The binder, an antibody Fv, covered a helical surface of an ESAT-6-like protein from Paenibacillus, where aromatic and aliphatic side chains lay among serines, asparagines and lysines.

Target sequence: MDMSTVSEIKNKASRVSEVKSDINSEASSCYGQVNDSSSWWQGDAAKAFRTGYKELHTDIKSLISKMTSLSSNLSSLSSKVQRADDEKRLAAEAAARAEAQKKASKIMQY

Starting Fv: VH: EVQLVQSGAEVKKPGSSVKVSCKASGGSFSSYAYSWVRQAPGQGLEWMGVIIPMFEDANYAQKFQGRVTITADESTSTAYMELSSLRSEDTAVYYCARGDGIFKPNQFLYWGQGTLVTVSS VL: NFMLTQPHSVSESPGKTVTISCTRSSGNIGSNGVQWYQQRPGSAPTTVIYEGKKRPSGVPDRFSGSIDSSSNSASLTISGLKTEDEADYYCQSSDDSLDTAVFGGGTKLTVL

Co-folded model of the target and the binder:
């Protein structure tokens, strides 16, 4: 796994977070504008509409929560990938040092 | 420019009620959720509840259920928190805080200045 | 229901780096975002980190946040520590329904 792949995963996490923030901001504004401008916010028709709005609100909250989890999981994935690359590099370095020590020890017998 | 301006300090007797106001400016009042958080002297922050003004229903921390009422007046862009049956342990600074929209209501980005409520005999 | 556990206090010298932890007792620390608030004595809290690692406008980039899923914890890291950073710091998150909020117990940061 190379650094380009880690960077791509980080960029995707950031993009998901940006889209989530846009959804929250724009949908919240729409709900506020409908509420602020509506004389229908009373009576039976308003109650039915308000009930549908609460149901949609619950669905959008769930979507935003899932997008938060997705962004977090992508960030965690990029960290795991970076750690795996670092561990592979360190293991190769340790193997090279051990081989060098083995050769040096063999020379010292003579 | 977002501002949350709270009502002034109050001194109350045990068993009475207090109602703290939080006037919001800088944006559409109905596009946001408003929460109440308190802090007893020398203690940490404690969440009390949240309201989304257009729904009028509030969610409360279990500890305060039955004693707290959170309301909103859209015409004045003001949220209210009323705490009844006051006890000495309710002595605290009460803060209002604004969420980020109505879908992340408990993500506080702006805080009021705080209102000291003292409950004493 | 869950708890957020923070150390009671941390201290460090100016110019150094400090990390304040916030461990969630159950559920996933990353699912609902983590906020960090700074409170100087006698003042209202201010938000220094939201959604785990985002900074509000005006917060210096020496404040950073991170999430560690393996330990189920969040961290606030302050580099280049200044005496003005001496304050109480609270982490906070929401339950899975996003209807309630939970604060950590707070951490007193002393800059010596």
């Amino acid at each position: 796994m190379d650094m380009s792949t880690v960077s791509e995963i980080k960029n995707k996490a950031s993009r998901v977070s940006e889209v989530k923030s846009d959804i929250n901001s724009e949908a919240s504004s729409c709900y506020g504008q409908v509420n602020d401008s509506s004389s229908w916010w009373q009576g039976d028709a308003a109650k039915a509409f308000r009930t549908g709005y609460k149901e949609l609100h619950t669905d959008i909250k769930s979507l935003i929560s899932k997008m938060t989890s997705l962004s977090s999981n992508l960030s965690s994935l990029s960290s795991k990938v970076q750690r795996a690359d670092d561990e592979k590099r360190l293991a190769a370095e340790a193997a090279a040092r051990a081989e060098a020590q083995k050769k040096a020890s063999k020379i010292m017998q003579y | 420019e977002v501002q949350l301006v709270q009502s002034g300090a109050e001194v109350k007797k045990p068993g009475s009620s207090v109602k703290v106001s939080c006037k919001a400016s800088g944006g559409s009042f109905s596009s946001y959720a408003y929460s109440w958080v308190r802090q007893a002297p020398g203690q940490g922050l404690e969440w009390m509840g949240v309201i989304i003004p257009m729904f009028e229903d509030a969610n409360y921390a279990q500890k305060f259920q039955g004693r707290v009422t959170i309301t909103a007046d859209e015409s004045t862009s003001t949220a209210y928190m009323e705490l009844s049956s006051l006890r000495s342990e309710d002595t605290a600074v009460y803060y209002c805080a604004r969420g980020d929209g109505i879908f992340k209501p408990n993500q506080f980005l702006y805080w009021g200045q705080g209102t000291l409520v003292t409950v004493s005999s | 229901n869950f708890m957020l556990t923070q150390p009671h206090s941390v201290s460090e010298s100016p110019g150094k780096t400090v990390t304040i932890s916030c461990t969630r007792s159950s559920g996933n620390i990353g699912s609902n975002g983590v906020q960090w608030y700074q409170q100087r004595p006698g003042s209202a809290p201010t938000t220094v980190i939201y959604e785990g690692k985002k900074r509000p406008s005006g917060v210096p980039d020496r404040f950073s946040g991170s999430i560690d899923s393996s330990s189920n914890s969040a961290s606030l890291t302050i580099s280049g520590l200044k005496t003005e950073d001496e304050a109480d710091y609270y982490c906070q998150s929401s339950d899975d329904s996003l209807d309630t909020a939970v604060f950590g117990g707070g951490t007193k940061l002393t800059v010596l």

All structures and outcomes here were computed rather than measured, with each effect judged by comparing how predicted interfaces scored. Numbering is sequential along each chain, not an antibody scheme. Binder residues carry VH or VL, and the rest belong to the target. Each design was made from the incumbent, the best one up to that point.

## Design 1: VH F103V

VH Phe103 in CDR-H3 lay against Asn24, Ala27, Ser28, Tyr31, His57, Ile60, Lys61 and Ile64. With valine there, the design ranked far worse, and the starting Fv remained the incumbent. The complex could no longer be modelled with confidence. A short, branched side chain probably could not span the patch that the ring had covered.

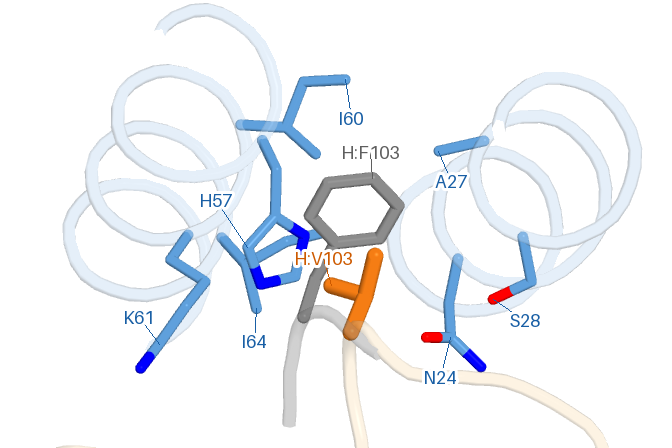
VH F103V beside Asn24, His57, Ile60 and Ile64, with the old side chain gray, the new one orange and target residues blue. Throughout, dashed lines are the polar contacts of just the one model drawn; a bond that most other predictions lack is treated as absent in the text.

## Design 2: VH G101D, VL G30Y and VL E51D

VH Gly101 in CDR-H3 grazed Asn24 and Ser28, VL Gly30 in CDR-L1 grazed Thr68 and Ser72, and VL Glu51 in CDR-L2 formed a salt bridge with Lys20. Predicted affinity rose, making this the incumbent.

VH Asp101 hydrogen-bonded to Asn24 and VL Tyr30 rested on Ser72, while the shorter VL Asp51 lost the salt bridge. Elsewhere, CDR-H2 gained packing against Tyr31 and Val34, and CDR-H1 traded bonds to Asn35 and Ser28 for a backbone bond to Tyr31. The gains presumably outweighed the losses, but no single mutation could be credited.

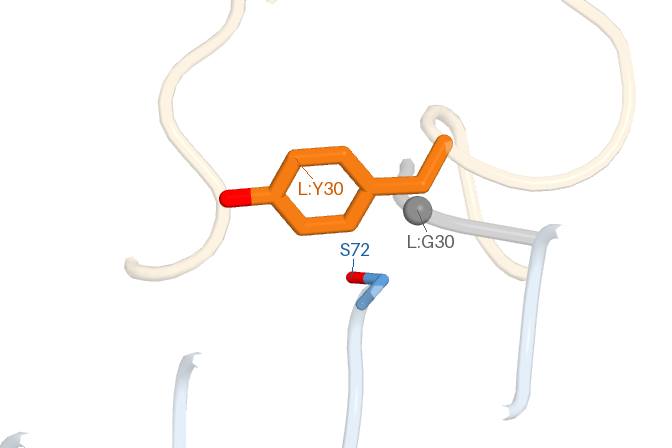
VL G30Y beside Ser72.

## Design 3: VH M54P, VH F55L and VH K104I

In CDR-H2, VH Met54 contacted Tyr31, Val34, Asn35 and Tyr53, and VH Phe55 contacted Tyr31, Tyr53, Lys54 and His57. VH Lys104 in CDR-H3 sat near the like-charged Lys20. The combination underperformed badly in silico and was dropped. It gave no reliable pose to inspect. Proline may have distorted the loop, and leucine may have been a poor substitute for a ring among aromatic neighbours.

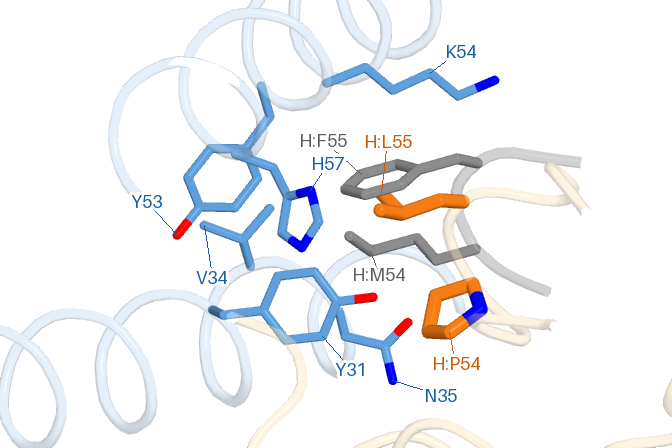
VH F55L and VH M54P with Tyr31, Val34, Tyr53 and His57.

## Design 4: VH K104I

This time VH Lys104, with its positive charge close to Lys20, was replaced alone. The modelled interface improved, and the mutation was carried forward. VH Ile104 made no consistent target contact, so the likely benefit was relief of charge repulsion. That also pointed to the CDR-H2 mutations as the trouble in design 3.

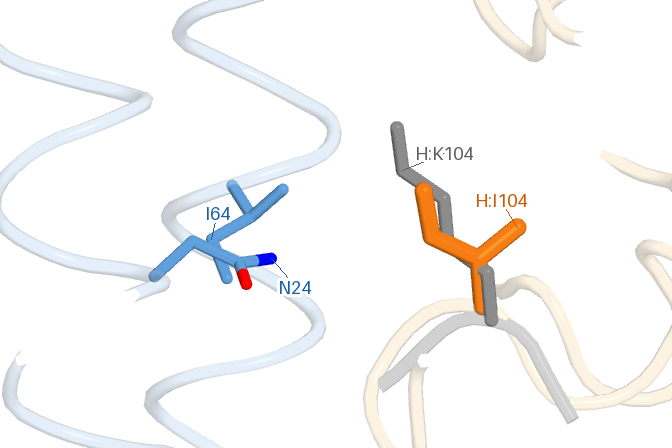
VH K104I with Asn24 and Ile64.

## Design 5: VH S30L, VH D101Q and VH F103N

VH Ser30 in CDR-H1 bonded to Tyr31 through its backbone, VH Asp101 bonded to Asn24, and VH Phe103 covered Ala27, His57, Ile60, Lys61 and Ile64. The design ranked about level with the incumbent, which stayed.

VH Leu30 kept the backbone bond and added contact with Asn35, and VH Gln101 still bonded to Asn24. VH Asn103 hydrogen-bonded to Asn24, Ser28 and His57 while touching Ile60 and Ile64. Bonds to the polar part of this patch, which a valine side chain cannot make, may have compensated for the ring, although the other mutations could also have offset a loss.

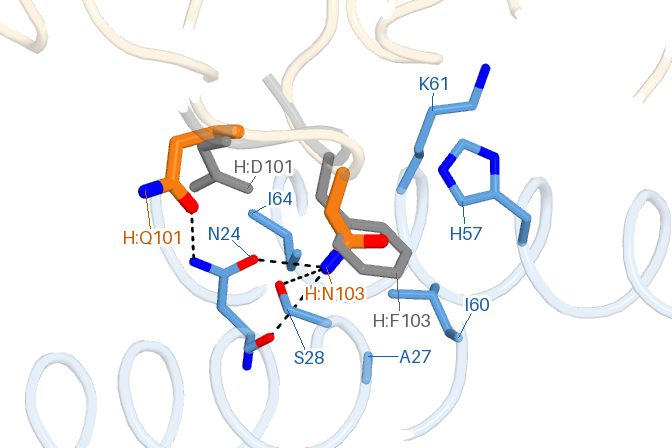
VH F103N and VH D101Q with Asn24, Ser28, His57 and Ile64.

## Design 6: VH I102N

VH Ile102 in CDR-H3 nestled against Tyr31 and His57. Predicted affinity fell steeply with asparagine, so isoleucine was retained. VH Asn102 still touched Tyr31 and made a backbone hydrogen bond to His57, but no longer packed against that histidine. Placing an amide against these rings probably cost desolvation energy and sacrificed hydrophobic contact.

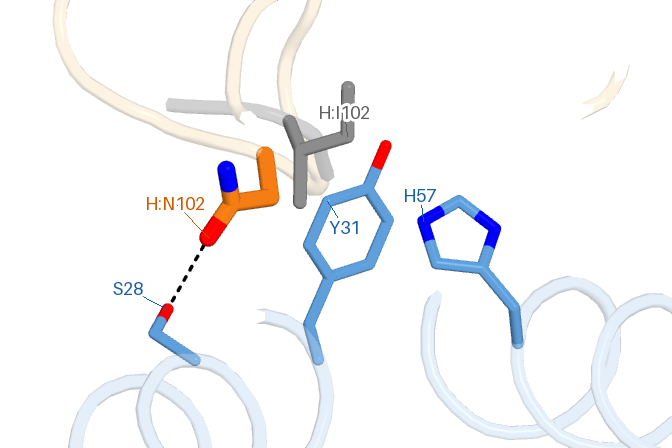
VH I102N with Ser28, Tyr31 and His57.

## Design 7: VH D57Q, VH F103V and VL L98D

VH Asp57 in CDR-H2 formed a salt bridge with Lys54, VH Phe103 occupied the patch around Ile60, and VL Leu98 in CDR-L3 leaned on Lys61 and Ser65. Together the mutations were predicted to impair binding severely, and none was kept. The Fv's placement became uncertain. VH F103V had been damaging alone and may have sufficed here, leaving the cost of the other two unknown.

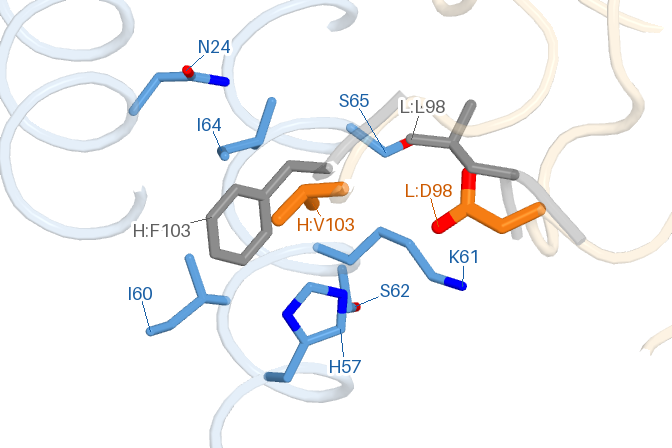
VH F103V and VL L98D overlaid on the incumbent's pose, with Ile60, Lys61, Ile64 and Ser65.

## Design 8: VH L109D, VL D96K and VL L98T

VH Leu109 in CDR-H3 had no regular contact with the target. In CDR-L3, the backbone of VL Asp96 bonded to Ser65, and VL Leu98 touched Lys61 and Ser65. This design ranked far below the incumbent and was discarded. No trustworthy pose emerged, so contacts could not explain why. An added positive charge near Lys61, or an aspartate disturbing the base of CDR-H3, was a plausible cause.

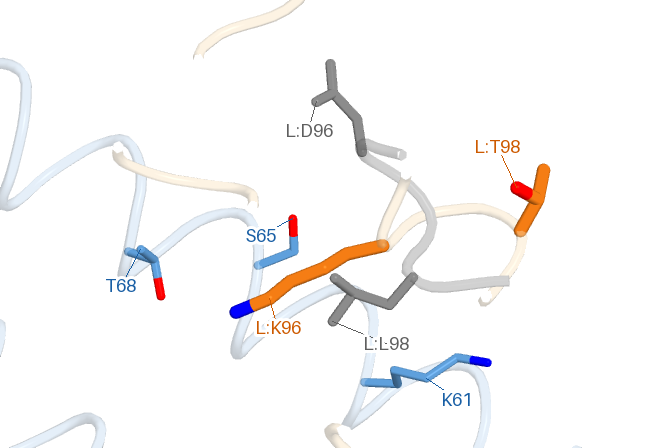
VL D96K and VL L98T overlaid on the incumbent's pose, with Lys61, Ser65 and Thr68.

## Design 9: VH F55Y, VH P105L and VL Y30Q

VH Phe55 sat among Tyr31, Tyr53, Lys54 and His57, VH Pro105 in CDR-H3 brushed Lys61, and VL Tyr30 rested on Ser72. The design outperformed the incumbent in silico and replaced it.

VH Tyr55 preserved the ring contacts and added a hydrogen bond to His57. VH Leu105 and VL Gln30 only skimmed Lys61 and Ser72, respectively. Meanwhile VH Ile104 settled against Ile64, and VH Met54 left Tyr53. The new bond and the Ile64 contact were both plausible contributors, though none of the mutations was tested alone.

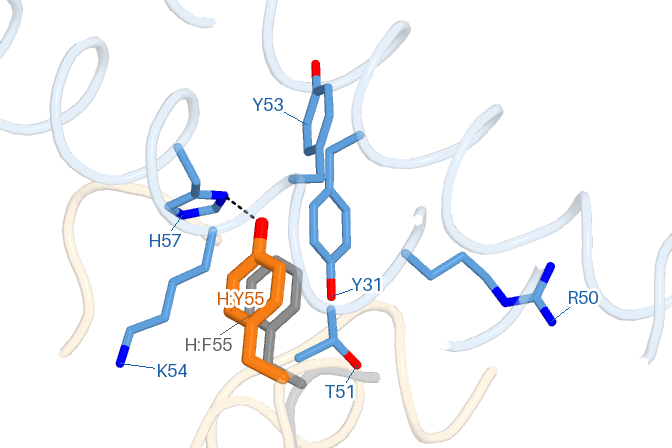
VH F55Y among Tyr31, Tyr53, Lys54 and His57.

## Design 10: VH D57W, VH D101Y and VL D96H

VH Asp57 paired with Lys54, VH Asp101 bonded to Asn24, and VL Asp96 made its backbone bond to Ser65. The modelled interface deteriorated sharply, and all three aspartates stayed.

The Fv shifted on the target. VH Trp57 found no stable partner, VH Tyr101 lay against Asn24, Ser25 and Ser28, and VL His96 made only glancing contacts. New contacts appeared elsewhere, but backbone bonds to Tyr31 and His57 disappeared. Bulky rings in place of small polar anchors probably did not fit the original arrangement.

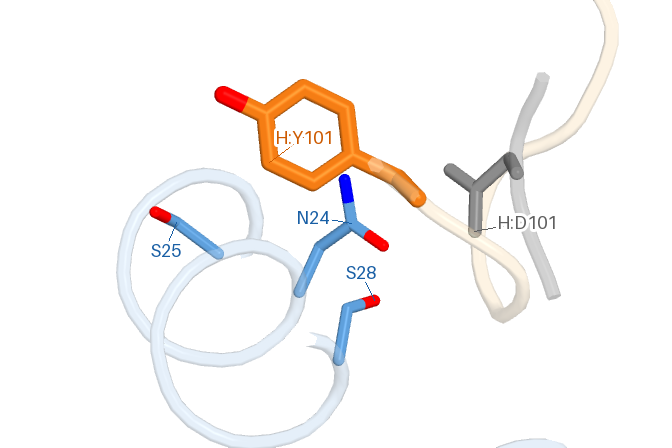
VH D101Y with Asn24, Ser25 and Ser28.

## Design 11: VL Q30G

VL Gln30 had only marginal contact with Ser72. Restoring the original glycine left predicted affinity essentially unchanged, and the incumbent kept glutamine. VL Gly30 grazed Thr68 and Ser72, while VL Asn28 gained a bond to Ser72 and VL Ser31 met Ser69. The glutamine side chain apparently contributed little that its neighbours could not replace.

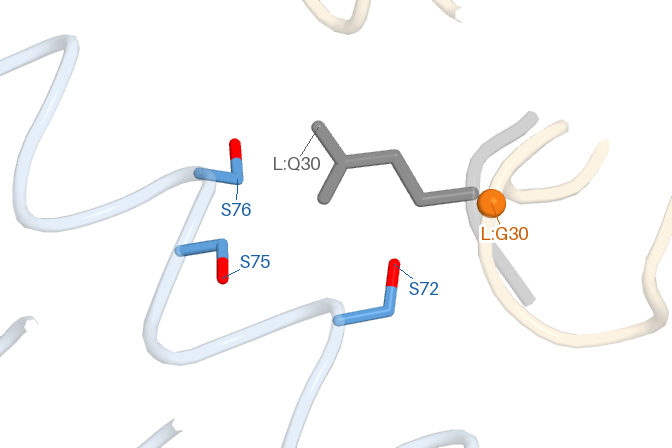
VL Q30G with Ser72, Ser75 and Ser76.

## Design 12: VH I52T, VH M54E and VH F103M

VH Ile52 in CDR-H2 lightly touched Tyr31 and His57, VH Met54 covered Tyr31, Val34 and Asn35, and VH Phe103 reached from Ala27 across to Ile64. A large fall in predicted affinity ruled this design out. No dependable binding geometry was found. Burying glutamate against Tyr31 and Val34 may have been costly, as may exchanging a rigid ring for flexible methionine.

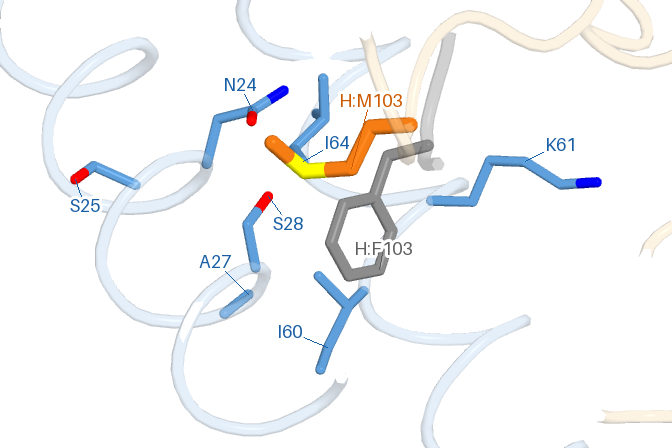
VH F103M overlaid on the incumbent's pose, with Ala27, Ser28, Ile60 and Ile64.

## Design 13: VH I52M, VH D101N and VL N28E

VH Ile52 lay at the fringe of Tyr31 and His57, VH Asp101 bonded to Asn24, and VL Asn28 in CDR-L1 bonded to Asn73. The modelled interface was about as good as before, and the incumbent stood.

VH Met52 pressed against His57, VH Asn101 kept the Asn24 bond, and VL Glu28 scarcely reached Asn73. Small gains and losses may have cancelled. As in design 5, hydrogen bonding seemed more relevant than charge at VH position 101.

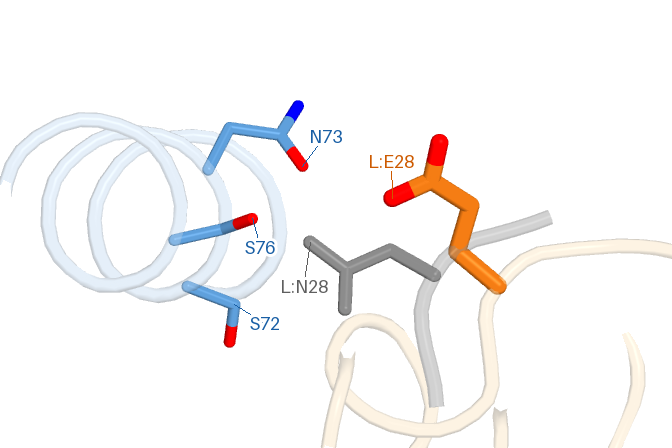
VL N28E with Ser72, Asn73 and Ser76.

## Design 14: VH S30G

VH Ser30 engaged Tyr31 through a backbone hydrogen bond. Glycine was predicted to make little difference to binding and was not adopted. The bond survived, presumably because it needed no side chain, and VH Ser28 picked up a bond to Asn35.

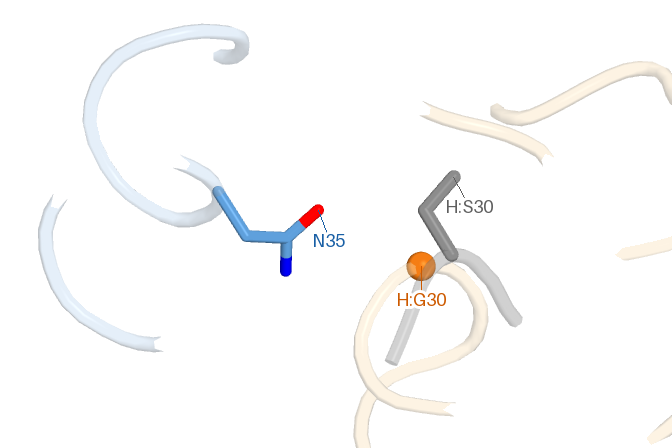
VH S30G beside Asn35.

## Design 15: VH Y55L, VH I104N and VL S31T

VH Tyr55 lay against Tyr31, Tyr53 and Lys54 and bonded to His57, VH Ile104 touched Ile64, and VL Ser31 in CDR-L1 brushed Ser72. The design ranked much worse and was set aside. Its pose was too uncertain to read contacts from. Losing the ring, as in design 3, was a likely cause, perhaps compounded by putting a polar residue beside Ile64.

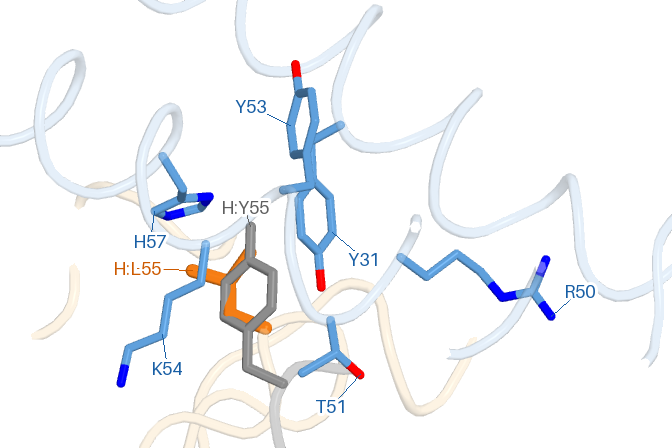
VH Y55L overlaid on the incumbent's pose, with Tyr31, Tyr53, Lys54 and His57.

## Design 16: VL D99N

VL Asp99 in CDR-L3 formed a salt bridge with Lys61. Predicted affinity held about steady with the neutral amide, so the incumbent remained. VL Asn99 hydrogen-bonded to the same lysine, suggesting that a polar partner was enough there.

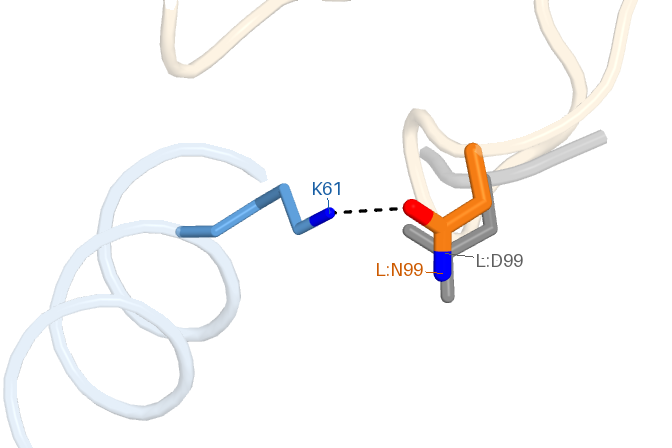
VL D99N beside Lys61.

## Design 17: VH Y55V, VH F103M and VL S31Y

VH Tyr55 and VH Phe103 both met His57, the former also reaching Tyr31 and Tyr53, the latter Ile60 and Ile64. VL Ser31 just reached Ser72. The design underperformed by a wide margin in silico and was not kept. It could not be placed confidently on the target. Removing both rings probably stripped away much of the central packing, though a contribution from VL S31Y could not be excluded.

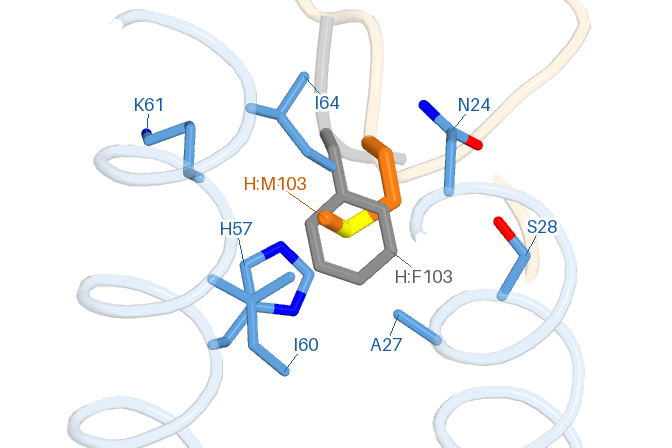
VH F103M overlaid on the incumbent's pose, with His57, Ile60, Lys61 and Ile64.

## What the predictions favored

Design 9 was the best overall and ranked far better than the start, with a moderately confident predicted interface. Relative to the starting Fv, it carried VH F55Y, VH G101D, VH K104I, VH P105L, VL G30Q and VL E51D.

Final Fv: VH: EVQLVQSGAEVKKPGSSVKVSCKASGGSFSSYAYSWVRQAPGQGLEWMGVIIPMYEDANYAQKFQGRVTITADESTSTAYMELSSLRSEDTAVYYCARGDDIFILNQFLYWGQGTLVTVSS VL: NFMLTQPHSVSESPGKTVTISCTRSSGNIQSNGVQWYQQRPGSAPTTVIYDGKKRPSGVPDRFSGSIDSSSNSASLTISGLKTEDEADYYCQSSDDSLDTAVFGGGTKLTVL

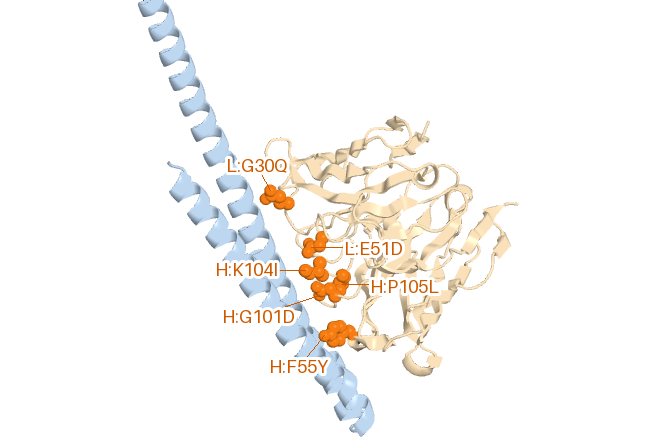
The whole final complex, with the target pale blue, the binder pale orange and side chains that differ from the start as orange spheres.

The predictions favored an interface carried by CDR-H2 and CDR-H3 over Tyr31, His57, Ile60 and Ile64. Single mutations gave the clearest evidence: hydrophobic isoleucine suited VH 102, phenylalanine far outranked valine at VH 103, and isoleucine beat lysine at VH 104. A hydrogen-bonding asparagine was also tolerated at VH 103 in one combination.

Combined mutations gave less direct support for an aromatic ring at VH 55, methionine at VH 54, aspartate at VH 57 facing Lys54, and an acid or amide at VH 101 bonding to Asn24. There was more freedom at VH 30 and VL 30, and VL 99 could meet Lys61 with either aspartate or asparagine.

The clearest things to avoid were valine at VH 103, asparagine at VH 102 and a positive charge near Lys20. Aliphatic residues at VH 55, proline or glutamate at VH 54, methionine at VH 103 and replacement of VH Asp57, VL Asp96 or VL Leu98 also accompanied large falls in predicted affinity, but were only tried alongside other mutations.